User: Here is the target, a DUF2283 domain-containing protein: MKEPYLEVTFRHGQPLAAYLYLPRQQGEKSRKTAKAGQGLIIDFGESGNPIGIEITAPSNVTADDINCVLVKLGLSRISNKELAPLHAA

And here is the starting design, a 65-residue minibinder: MTIWLDKIVSAERVADDGTEYVAVRMDFSADDGRSGTFSAYTDAATYEPASVIAMLRAEFEEYLQ

Here is the predicted structure of the unmutated complex.
Amino acid sequence: MKEPYLEVTFRHGQPLAAYLYLPRQQGEKSRKTAKAGQGLIIDFGESGNPIGIEITAPSNVTADDINCVLVKLGLSRISNKELAPLHAA
Amino acid sequence: MTIWLDKIVSAERVADDGTEYVAVRMDFSADDGRSGTFSAYTDAATYEPASVIAMLRAEFEEYLQ
């Protein structure tokens, strides 16, 4: 996987949880996590690089909250339209 | 009958000719136990998730008939 992508899981029409997949080596698995506030959890792979962001409370976070985490990690921002499914109903 | 949207997976991609698009996959279920997965590709500039949801939901409804 070479580009970020977003997965949003719903329960009865409401966002339950989401995961932002970050670029990673094929088959790389989460080895360590760190809390980033707002229900966001950063997954780090075997290389020590960030490989994903768990979004445990999609209703409580904004695109800016997620992008702030990405910038702190040294990563490029993701467009609001790519993140828009977080609040799709 | 009630239809649920269970999952959206979306990614912004760049085609070989440089065109930016969004690839979207959605999982739906019905309360009678049936489910389906539907996909769409749309220009990134005009991507509106609510419109794509409505379109793919309608495809699932048609499949259920």
């Amino acid at each position: 996987m070479k580009e970020p992508y977003l997965e949003v899981t719903f329960r009865h029409g409401q966002p339950l949880a989401a995961y932002l997949y970050l670029p990673r080596q094929q088959g790389e698995k989460s080895r360590k996590t760190a809390k980033a506030g707002q229900g966001l959890i950063i997954d780090f792979g075997e290389s020590g690089n960030p490989i994903g962001i768990e979004i445990t409370a999609p209703s409580n976070v904004t695109a800016d909250d997620i992008n702030c985490v990405l910038v702190k990690l040294g990563l490029s921002r993701i467009s609001n339209k790519e993140l828009a499914p977080l609040h799709a109903a | 009958m009630t239809i649920w949207l269970d999952k959206i997976v979306s990614a912004e991609r760049v085609a070989d000719d440089g065109t930016e698009y969004v690839a979207v996959r959605m999982d739906f279920s019905a309360d009678d136990g049936r489910s389906g997965t539907f996909s769409a590709y749309t220009d990134a500039a005009t991507y509106e998730p609510a419109s794509v949801i409505a379109m793919l939901r309608a495809e699932f409804e048609e499949y259920l008939q």

How does it sit on the target?

Model: All structures and binding outcomes here are computed predictions, not measurements. The binder's first strand pairs with a target strand, with backbone hydrogen bonds from D6, I8 and S10 to target F10, V8 and L6, respectively. Binder L5 and I8 rest against target F10, V9 and A11 meet target Y5, and K7 forms a salt bridge with target E7. Alongside, binder Y47 and P49 lean on a target helix carrying K81, A84 and P85.

User: Suppose R13L, in the first strand, and A44F, in a loop, are introduced together. What happens to binding?

Model: It likely improves greatly. Binder R13 only grazes target E3, whereas leucine settles against it. A44 hardly reaches target K81, whereas F44 lies against it and adds a backbone hydrogen bond. Both plausibly cover the carbon stems of charged side chains, though neither can be credited alone. Both enter the running best.

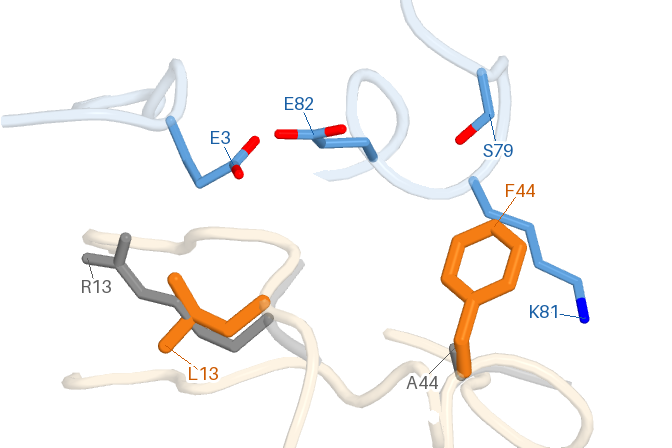
R13L and A44F near target E3, K81 and E82, with old side chains gray, new ones orange and target residues blue. Throughout, dashed lines are the polar contacts of just the one model drawn; only those that persist from model to model count as bonds in the text.

User: Does K7E with F44V leave binding intact?

Model: No, the pair is predicted to impair it severely, and no reliable bound arrangement emerges. K7E would turn the salt bridge with target E7 into repulsion, and valine offers target K81 less surface than phenylalanine. Either or both could be responsible.

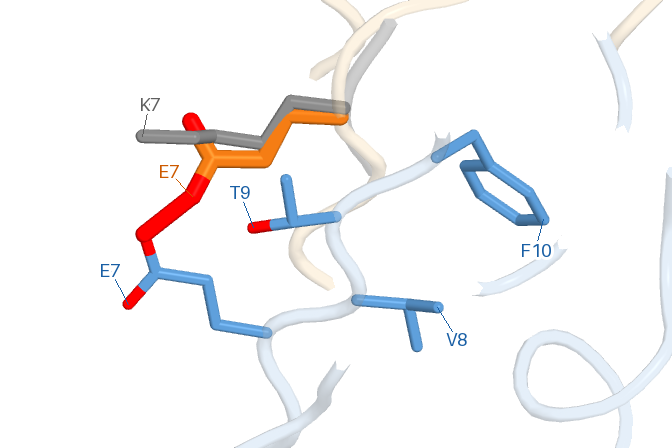
K7E beside target E7, V8, T9 and F10.

User: With A11M in the first strand, is binding tightened or loosened?

Model: Loosened, by the look of the prediction. Methionine touches target Y5 as alanine does, but binder L13 loses target E3. The extra bulk may displace that end of the strand.

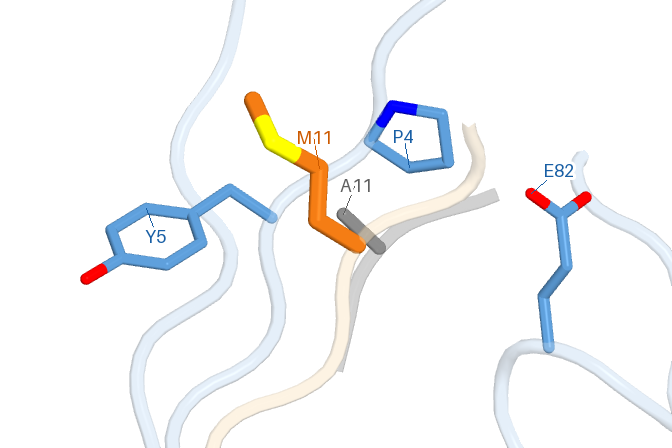
A11M near target P4, Y5 and E82.

User: If the running best acquires P49I, in its first helix, which way does binding move?

Model: Sharply upward, as modelled. In the running best, proline touches only target A84, while isoleucine reaches both A84 and P85. A branched hydrocarbon seems well suited to this small nonpolar patch. The substitution is kept.

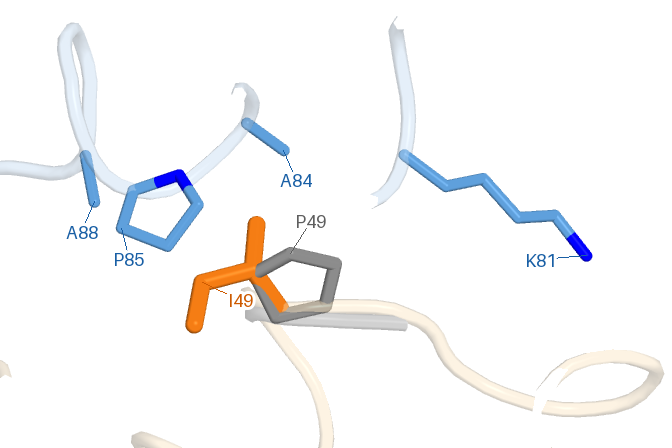
P49I near target K81, A84, P85 and A88.

User: With I49 in place, is binding better after A11M, or not?

Model: It is again predicted to be worse. The contact with target Y5 persists, and binder L13 again parts from target E3, so the improved helix contact apparently does not relieve the problem.

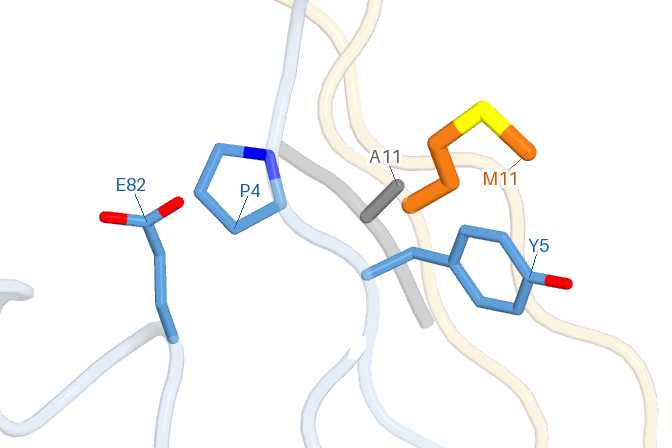
A11M beside target P4, Y5 and E82.

User: Suppose V9G is introduced into the pairing strand. What happens?

Model: Little change is predicted. Valine lies against target Y5 and E7, while glycine only brushes them and L6, and binder K7 loses its salt bridge. The contacts do not explain why this costs so little. Valine stays.

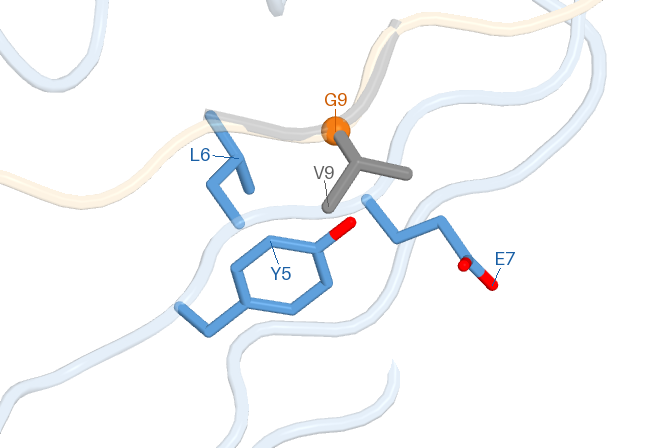
V9G near target Y5, L6 and E7.

User: Does E12L, further along that strand, leave binding intact?

Model: Yes, and it improves predicted binding. Binder E12 presses a negative charge against the similarly charged target E82. Leucine keeps the contact, presumably without the repulsion, and binder F44 now reaches E82 too. L12 joins the running best.

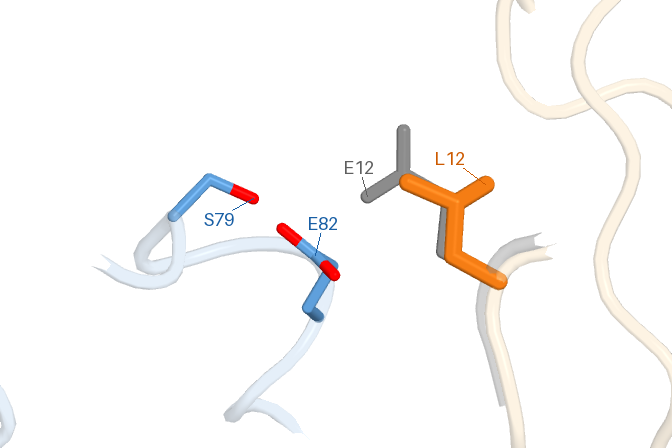
E12L near target S79 and E82.

User: With S10K, is binding tightened or loosened?

Model: Greatly loosened, in the prediction. Lysine keeps serine's backbone bond to target L6, touches target E82 and P85, and forms both a salt bridge with E82 and a hydrogen bond to its backbone. Yet binder L13 loses target E3. Perhaps a long side chain wedged toward the helix disturbs the overall fit.

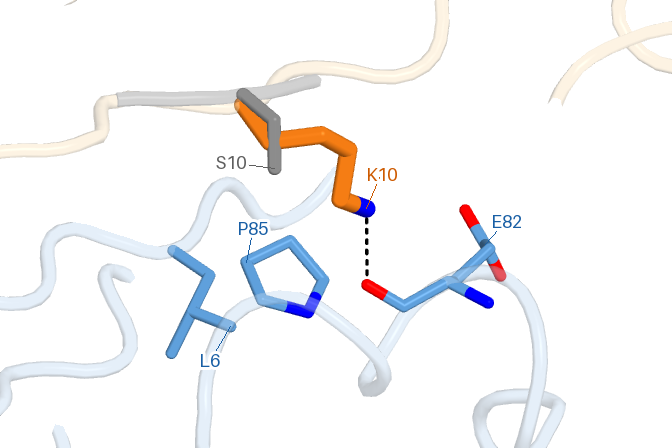
S10K among target L6, E82 and P85.

User: If the running best acquires I8Q, which direction does binding move?

Model: Probably nowhere, as the prediction stays flat. Glutamine preserves isoleucine's backbone bond to target V8 and its contacts with F10 and P85, adding packing against V8 and a hydrogen bond to the L6 backbone. These may just offset the cost of a polar group in greasy surroundings. Isoleucine stays.

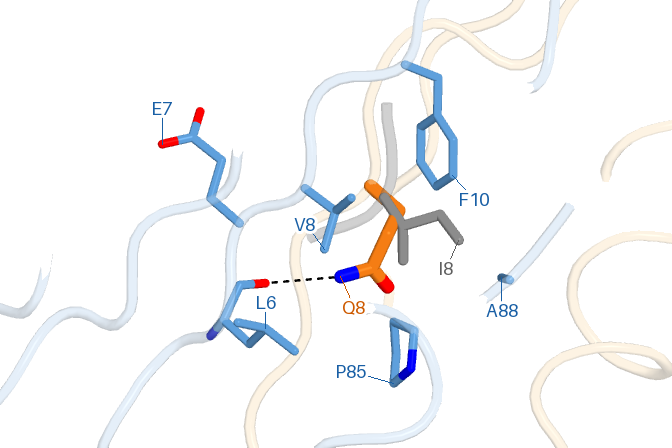
I8Q among target L6, V8, F10 and P85.

User: Is binding better after A11L, or not?

Model: No, it is computed to be worse. Leucine retains target Y5 and also reaches target E3, but binder L13 loses E3. As with methionine, a larger residue here seems to compete with its neighbor.

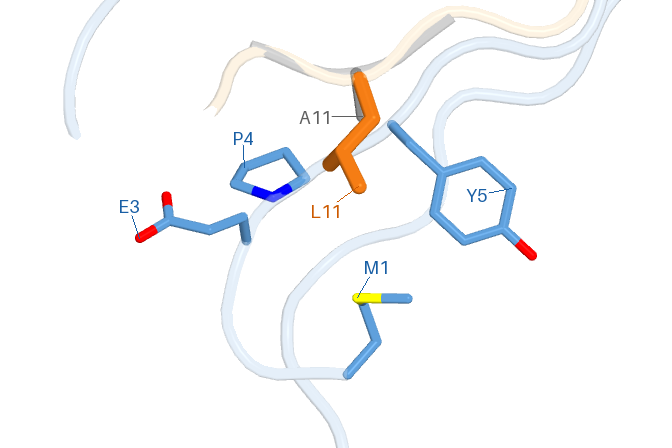
A11L near target M1, E3, P4 and Y5.

User: Suppose one trial introduces both D6E and K7R. What happens?

Model: Hardly any change is expected. Binder E6 keeps the backbone bond to target F10, and R7 keeps the packing and salt bridge with target E7. Both substitutions preserve charge, and neither is carried forward.

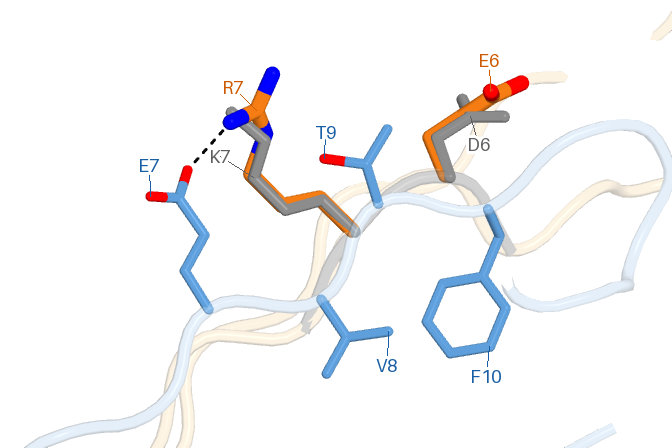
D6E and K7R beside target E7, V8, T9 and F10.

User: Does F44Y leave binding intact?

Model: Yes, predicted binding is essentially untouched. Tyrosine holds target K81 as phenylalanine does, gaining a hydrogen bond to target S79 while losing contact with E82. The exchange appears even, and F44 stays.

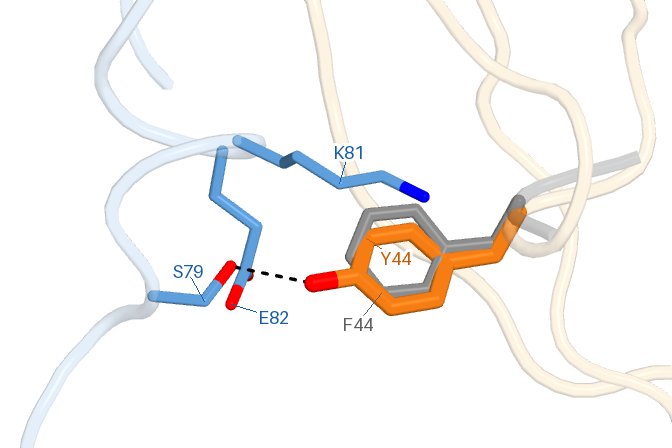
F44Y near target S79, K81 and E82.

User: With L13Y, is binding tightened or loosened?

Model: Loosened, as modelled. Leucine rests on target E3, whereas tyrosine finds no lasting contact. Since the original arginine also scarcely reaches E3, a compact nonpolar side chain may fit best.

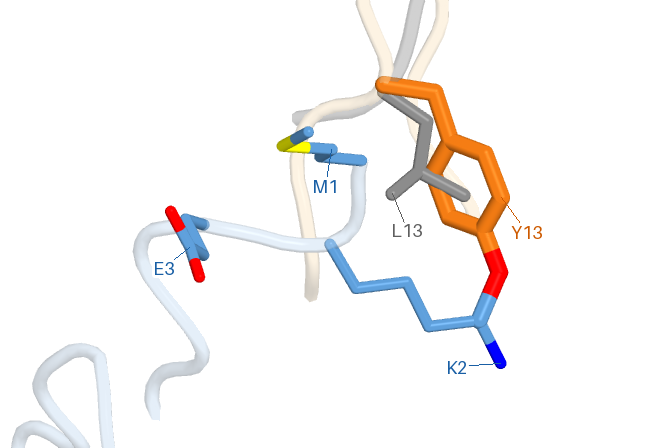
L13Y near target M1, K2 and E3.

User: If the running best acquires I8K, where does binding go?

Model: Downward, the prediction suggests. Lysine retains the contacts with target V8, F10 and P85 and hydrogen-bonds to the backbones of P85 and A88. Binder L5 also gains target A89, while I49 and I53 gain A88. These gains do not explain the decline, but partly burying a charge could, given that neutral glutamine is tolerated.

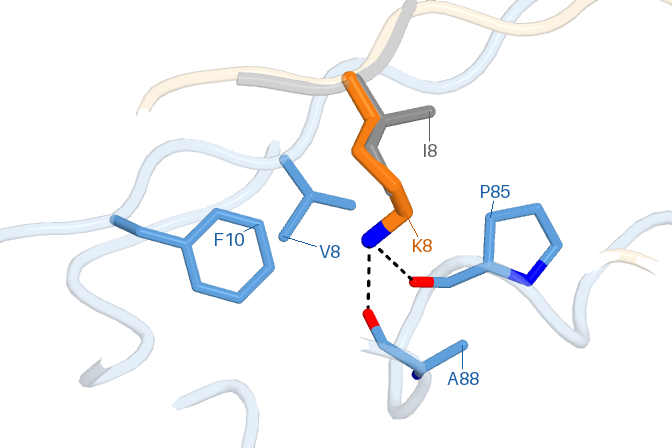
I8K among target V8, F10, P85 and A88.

User: Is binding better after D16A, in a binder loop, or not?

Model: Not better, just unchanged in the prediction. Neither residue makes consistent contact with the target, so D16 stays.

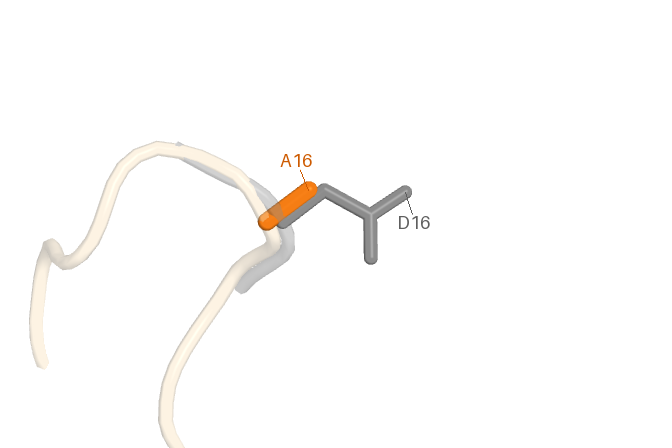
D16A, with no target residue close enough to be drawn.

User: Suppose S10W is introduced. What happens to binding?

Model: It is expected to weaken greatly. Tryptophan keeps the backbone bond to target L6 and adds contacts with E82 and P85, and binder I49 gains target A88. However, binder L13 loses target E3. Lysine and tryptophan differ chemically yet fare alike, which points to size as the problem.

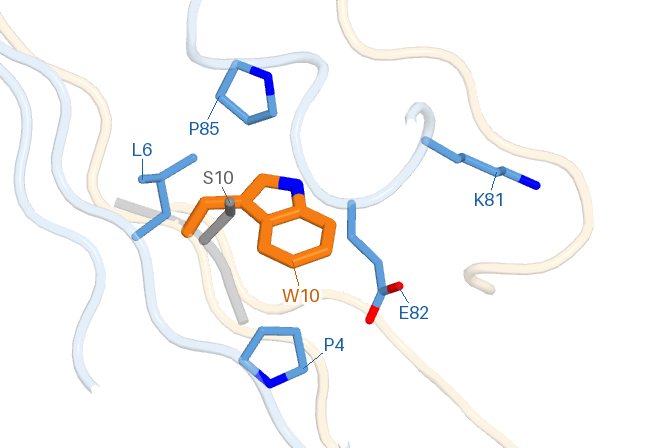
S10W among target L6, K81, E82 and P85.

User: Does Y47W, in a binder loop, leave binding intact?

Model: Yes, computed binding is about the same. Tyrosine already lies against target K81. Tryptophan adds a hydrogen bond to that residue's backbone and reaches target P85, without evident benefit. Y47 stays.

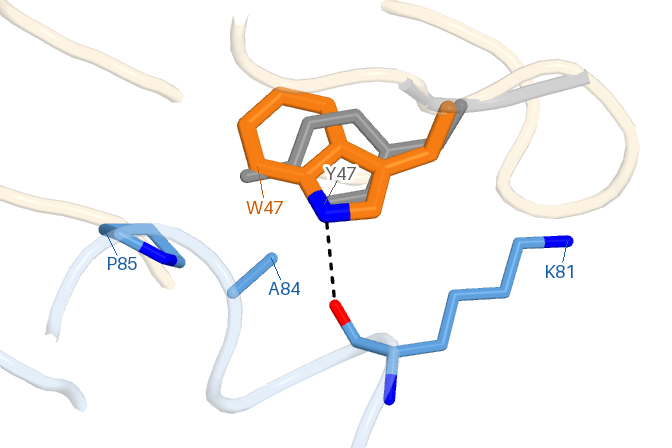
Y47W near target K81, A84 and P85.

User: Which design is best overall?

Model: The one carrying E12L, R13L, A44F and P49I. It is predicted to bind far better than the start, with a confidently modelled interface.

Its sequence is: MTIWLDKIVSALLVADDGTEYVAVRMDFSADDGRSGTFSAYTDFATYEIASVIAMLRAEFEEYLQ

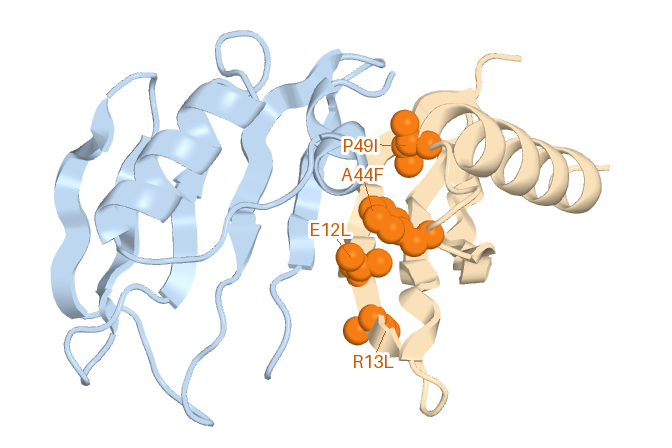
The final complex, with the target pale blue, the binder pale orange and side chains that differ from the start as orange spheres.

User: What does this target want from a binder?

Model: The predictions favor a strand paired through binder positions 6, 8 and 10 with target F10, V8 and L6, supported by nonpolar packing. That means leucines at 12 and 13 against target E82 and E3, aromatic rings at 44 and 47 against target K81, and isoleucine at 49 over target A84 and P85. Position 8 suits an uncharged side chain beside target F10. Either lysine or arginine at 7 complements target E7, though that salt bridge appears dispensable.

They favor keeping binder positions 10 and 11 small, and avoiding lysine at 8, tyrosine at 13 and a negative charge facing target E82 or, less certainly, E7. Extra contacts alone do not ensure better predicted binding, especially when a bulky side chain gains them at a neighbor's expense.